# Side chains at the interface of a minibinder and a VRR-NUC domain

Our target is a VRR-NUC domain-containing protein from Hymenobacteraceae.

Target sequence: MALAKKHDQLPLDLGQLYAADITGAILAFLTHYGYTVWRQNTTGIYDAAKARWRVNPQSRRGVPDIIGFRNRDGLFIGVEVKAGRDQLRDDQRTFLNELRAAGGLAFVAHDFAQFQQSFELRGLHCQVV

Starting binder: MITPKEIIEALRKLNKKILDSIFLVESNSKPKEEVRKELKEYEKEFKKIEKLIKKYGYEEDEKIKALLELTKKQLKYLKDQLNQ

Every structure and binding effect here is predicted by computation, not measured in a laboratory.

## Helix 1, its loop and the surrounding positions

We begin with binder mutation S29->D, which on a quick pass seems neutral for predicted binding. In the loop after helix 1, S29 hydrogen-bonds to target N97. Aspartate instead lies against target R93 and forms a salt bridge with it. One polar contact may simply be paying for another, and the starting design remains the current lead.

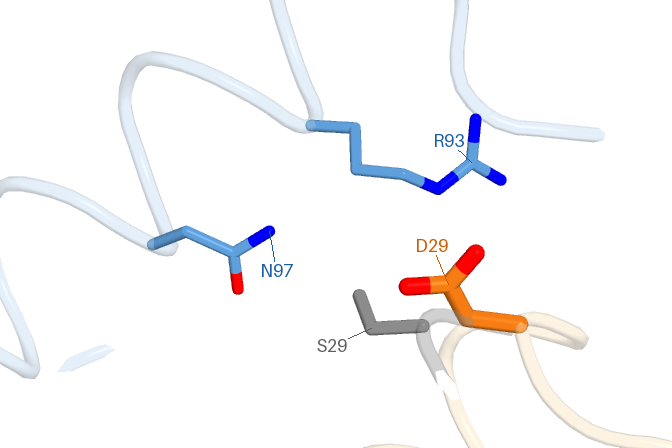
S29->D, with the old side chain in gray, the new one in orange, and target R93 and N97 in blue. Throughout, dashed lines are the polar contacts of just the one model drawn; the text follows the consensus of the predictions, so the two can differ.

According to the prediction, the L24->E mutant binds about as well as the current lead. This helix 1 leucine only grazes target N97 and R100, and glutamate finds no lasting partner, despite the nearby arginine. There seems to be little at stake here, and we keep L24.

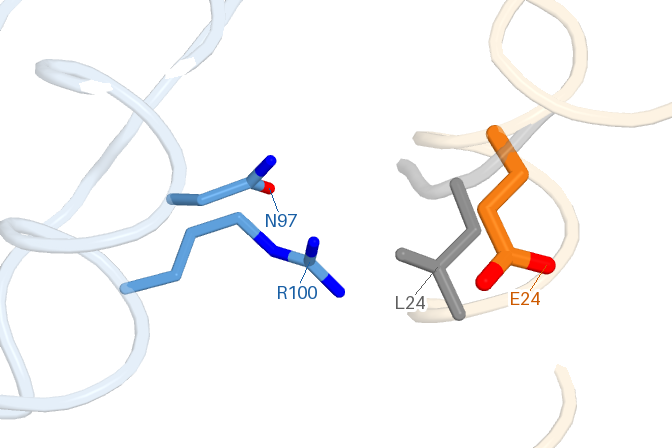
L24->E beside target N97 and R100.

Now we compute F23->L against the current lead, and the outcome for binding is flat. On helix 1, F23 rests against target L96, N97, R100 and A106, while the smaller leucine reaches just R100 and A106. Perhaps those are the contacts that matter most. The mutation is not carried forward.

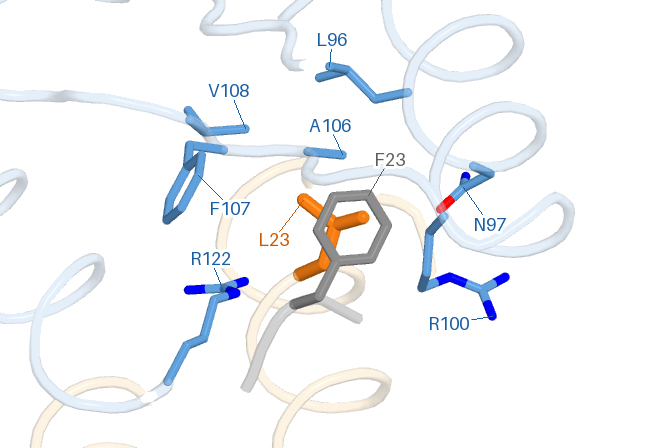
F23->L among target residues including L96, N97, R100 and A106.

D20->N + L70->F versus the current lead gives a tie in predicted binding. On helix 1, the salt bridge from D20 to target R100 becomes a hydrogen bond with some packing. On helix 3, phenylalanine keeps leucine's contact with target L121 and adds R122. Both mutations could be harmless, or a loss could cancel a gain. We take neither.

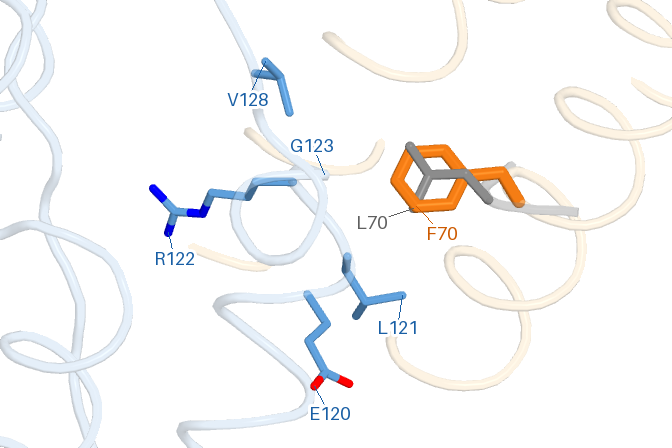
L70->F near target L121, R122 and V128.

In the model, S29->W appears to compromise binding. Tryptophan lies across target R93 and N97, giving up serine's hydrogen bond to N97. Aspartate loses that bond at no cost, so the likelier trouble is a bulky, largely nonpolar ring in a polar spot. Serine stays.

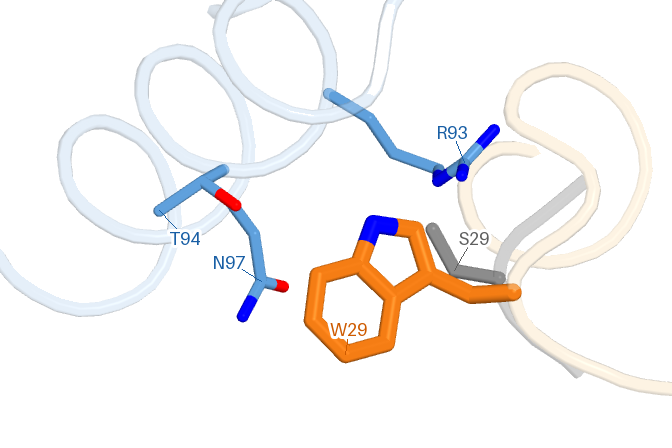
S29->W beside target R93, T94 and N97.

A quick pass on S29->E predicts no real change in binding. Glutamate leans against target R93 without aspartate's salt bridge, and the bond to target N97 goes again. This loop position seems to tolerate several polar side chains without favoring one, so the current lead stands.

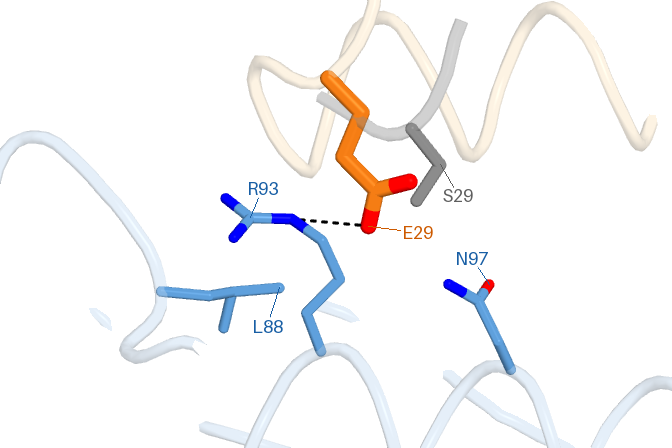
S29->E with target L88, R93 and N97.

The prediction for I18->K is weaker binding than the current lead. Neither side chain at this helix 1 position keeps in touch with the target, so the contacts don't explain the loss. Possibly isoleucine supports the binder's own fold, where a charge would be unwelcome. We keep I18.

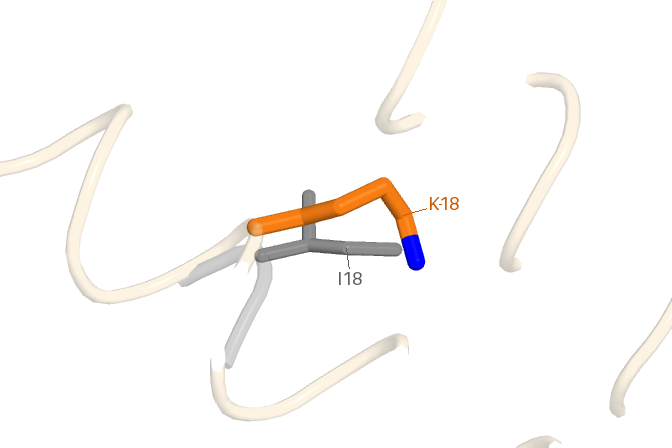
I18->K, with no target residue close enough to draw.

## Across the face of helices 1 and 3

Computed against the current lead, Q74->D comes out strongly negative for binding. From helix 3, Q74 packs against target L121 and hydrogen-bonds to its backbone. With aspartate, the model cannot place the binder reliably, so we have no new contacts to read. A reasonable inference is that the site needs glutamine's reach and its hydrogen-donating amide, and aspartate has neither. Q74 stays.

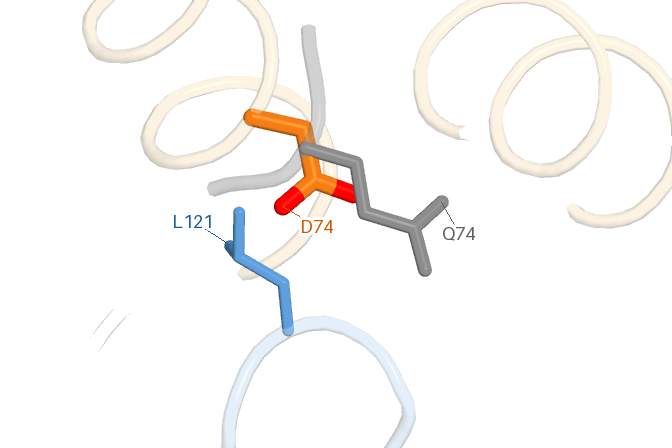
Q74->D next to target L121.

L19->Q + E26->H versus the current lead: a large predicted advantage to the current lead. On helix 1, L19 touches target L121 and R122, whereas glutamine keeps only R122. Histidine drops the hydrogen bond from E26 to target Q114 and merely skims that region. Binder Q74 also loses its packing against target L121. We can't divide the blame between the mutations, and both are discarded.

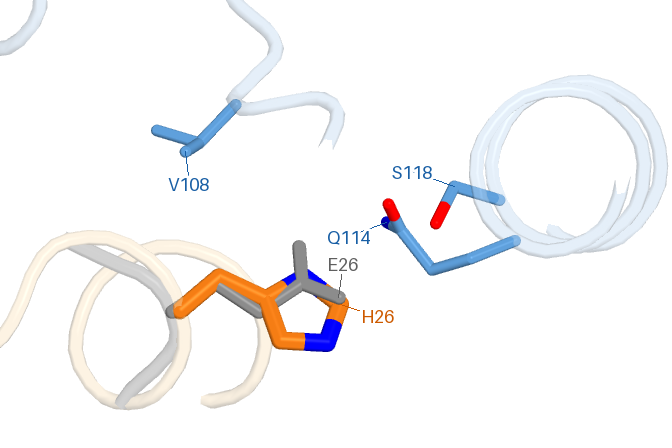
E26->H facing target V108, Q114 and S118.

In the prediction, F23->Y + L24->D appears to boost binding. Tyrosine keeps the ring against target R100 and A106, stops packing against L96, and now hydrogen-bonds to N97. Position 24 goes from marginal contact to nothing steady. Elsewhere, binder E26 gains hydrogen bonds to target H110 and S118, and binder Y77 adds packing against target Q114, while binder S29 lets go of N97.

An aromatic ring with a polar group plausibly suits this mixed surface, but neither mutation is tested alone. The double mutant becomes the current lead.

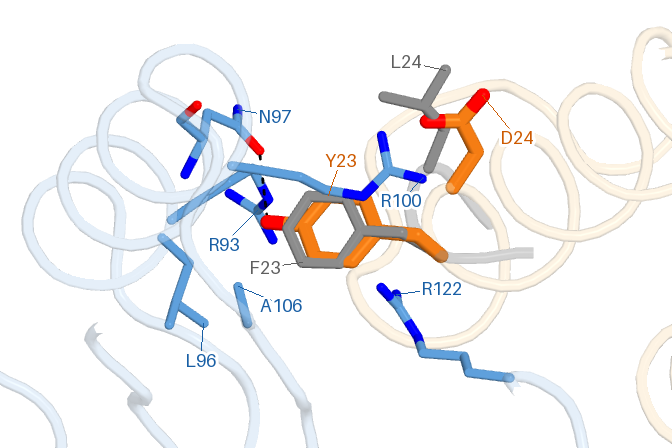
F23->Y + L24->D with target residues including L96, N97, R100 and A106.

On a quick pass, N28->E + Y77->L seems to hurt predicted binding badly. At the end of helix 1, N28 only brushes target R93, and glutamate makes salt bridges to both K82 and R93. On helix 3, leucine keeps tyrosine's packing against target Q117 and L121 but loses both the hydrogen bond and the packing with Q114. Either mutation could be responsible. Notice that new salt bridges don't guarantee a gain. We adopt neither change.

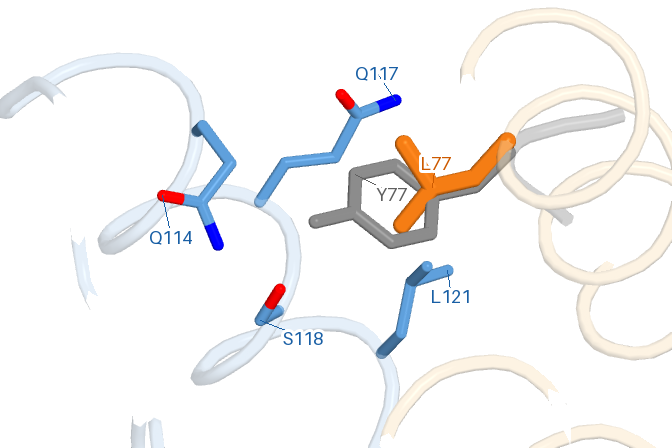
Y77->L beside target Q114, Q117, S118 and L121.

According to the prediction, the L19->S mutant binds better than the current lead. Leucine sits against target L121 and R122, which serine hardly reaches. Binder A66 gains contact with target V128, while binder Y23 loses its bond to target N97 and binder Y77 parts from target Q114. The local contacts don't explain the gain, though a smaller residue may let the helices settle differently. We carry S19 forward alongside Y23 and D24.

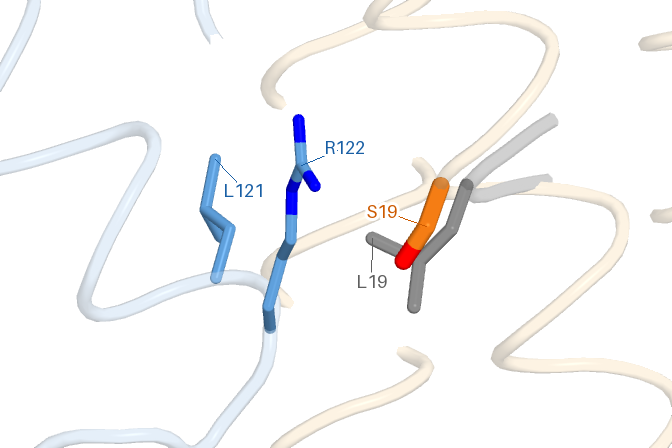
L19->S opposite target L121 and R122.

We compute L70->M against this new lead, and the outcome is negative for binding. Both side chains reach from helix 3 to target L121, but the mutant loses the contact between binder A66 and target V128. Flexible methionine may seat the helix less well than branched leucine, which we retain.

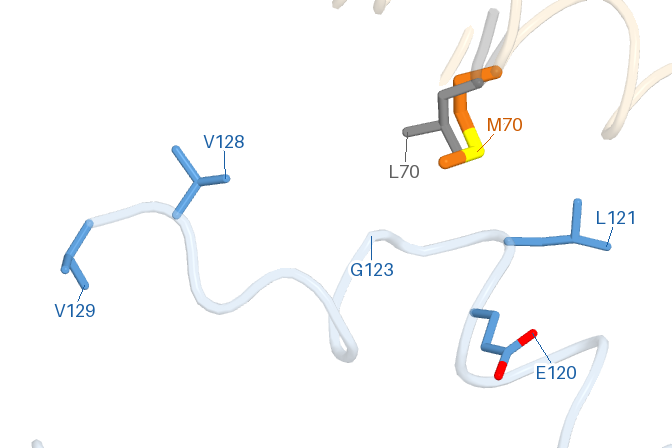
L70->M near target L121, G123, V128 and V129.

Set Y77->N against the current lead, and the predicted advantage goes to the lead. Tyrosine lies against target Q117 and L121. Asparagine still touches L121 but trades the Q117 packing for a hydrogen bond. That bond apparently cannot replace the broad surface of a ring, so Y77 stays.

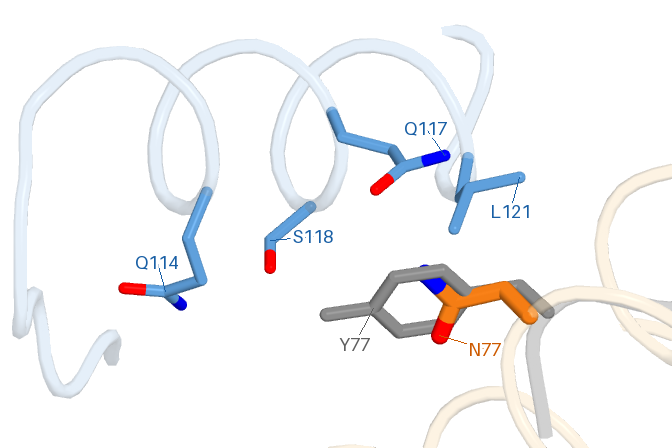
Y77->N with target Q114, Q117, S118 and L121.

As modelled, S19->W + Q74->I appears to compromise binding severely. Tryptophan restores packing against target L121 and R122, while isoleucine loses glutamine's hold on L121, backbone hydrogen bond included. Binder Y23 also leaves target A106, and binder A66 leaves target V128. Our single mutants suggest that both bulk at 19 and the loss of Q74 could be costly, but this pair can't separate them. Both are dropped.

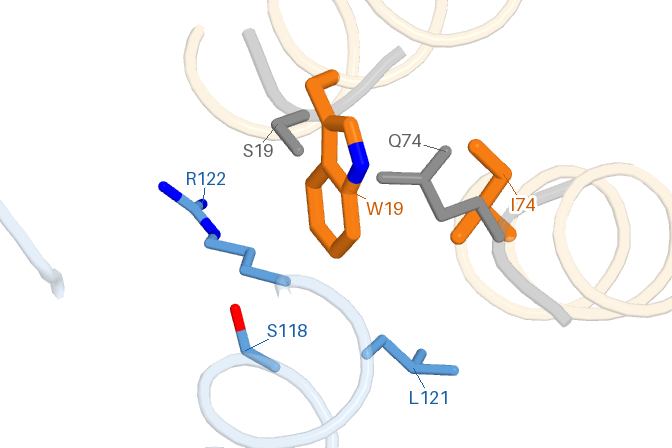
S19->W + Q74->I around target S118, L121 and R122.

## The end of helix 1

A quick pass on S27->V says it helps predicted binding. The backbone hydrogen bond to target R93 survives, while the side chain's packing moves from target V108 to L96. Binder I22 now meets target L121, and binder Y23 hydrogen-bonds to the backbone of target L96 and N97. In exchange, binder E26 loses its bonds to target H110 and Q114, and binder N28 its bond to target Q87.

Valine's methyl groups probably suit this hydrophobic patch better than a hydroxyl does. This mutant becomes the current lead.

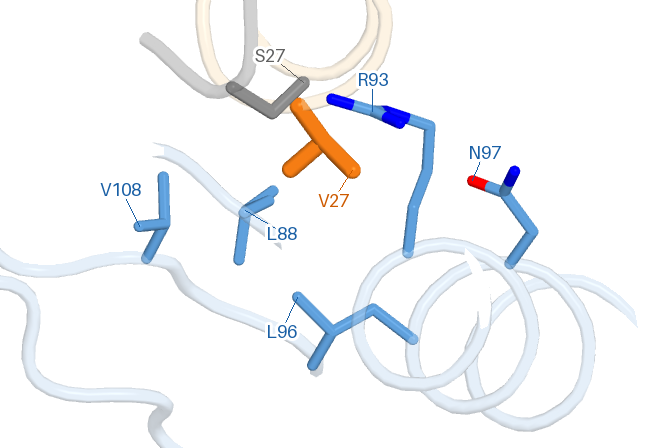
S27->V among target L88, R93, L96, N97 and V108.

The prediction has the E26->Y mutant binding far worse than the current lead. Glutamate hydrogen-bonds to target S118, whereas tyrosine makes no persistent contact, and binder I22 comes away from target L121. As with the earlier pair containing histidine, we might infer that a ring is a poor substitute for a flexible hydrogen-bond acceptor here. We keep E26.

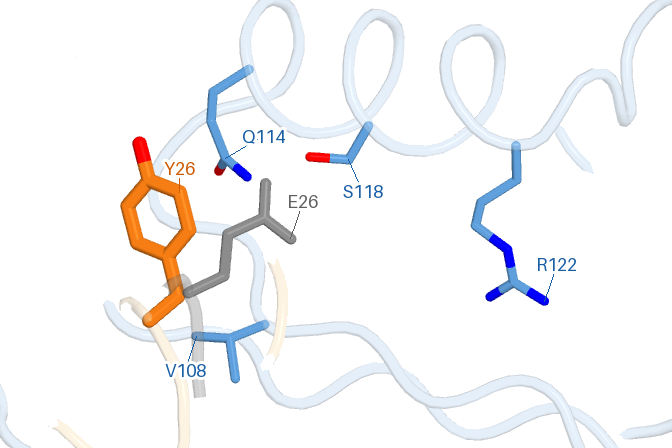
E26->Y facing target V108, Q114, S118 and R122.

Computing N28->Y against the current lead gives a strongly negative outcome for binding. In this lead, asparagine hydrogen-bonds to target N97, while tyrosine makes only glancing contact with target R93. Binder V27 loses target L96, and binder I22 loses target L121, which suggests that the large ring unseats this stretch of helix. N28 stays.

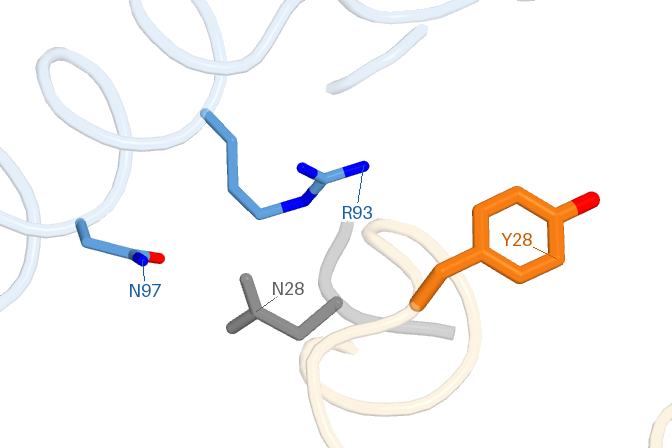
N28->Y beside target R93 and N97.

## The whole interface

Our best design is L19->S + F23->Y + L24->D + S27->V. It is predicted to bind far better than the starting design, and its interface is modelled with confidence.

Final binder: MITPKEIIEALRKLNKKISDSIYDVEVNSKPKEEVRKELKEYEKEFKKIEKLIKKYGYEEDEKIKALLELTKKQLKYLKDQLNQ

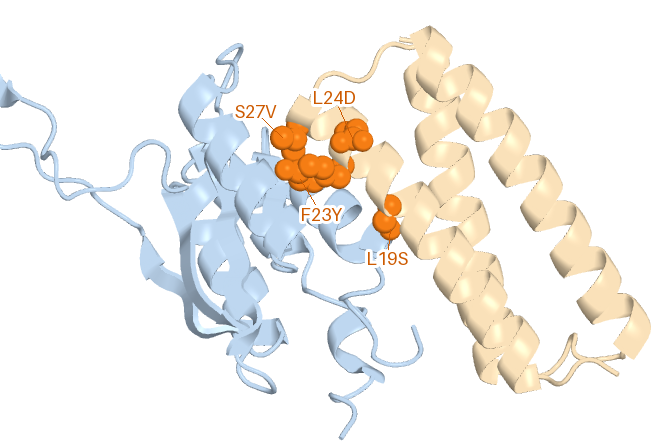
The final complex, with the target in pale blue, the binder in pale orange, and the side chains that differ from the start as orange spheres.

So what does this target want? On binder helix 1, the predictions favor a side chain at 23 that covers target R100 and A106. Tyrosine does that and adds hydrogen bonds, although its gain is seen only together with D24. They also favor a small hydrophobic residue at 27 against target L96, and serine over leucine at 19. Around these sit polar contacts: binder E26 with target S118, binder N28 with target N97, and binder D20 with target R100, though that salt bridge may be replaceable.

On helix 3, the favored arrangement surrounds target L121, with help from binder I22 on helix 1. Leucine at 70 and tyrosine at 77 provide packing, and glutamine at 74 reaches the target backbone. Binder K63, A66 and L67 extend the contact to target V128 and V129, and binder R12 bonds to the backbone of V128, but none of these is varied.

The predictions argue against large rings at binder positions 26, 28 and 29, lysine at 18, methionine at 70, a smaller residue at 77, and replacing Q74. Overall, they favor compact or flexible side chains at the end of helix 1, and close packing with a backbone hydrogen bond at target L121.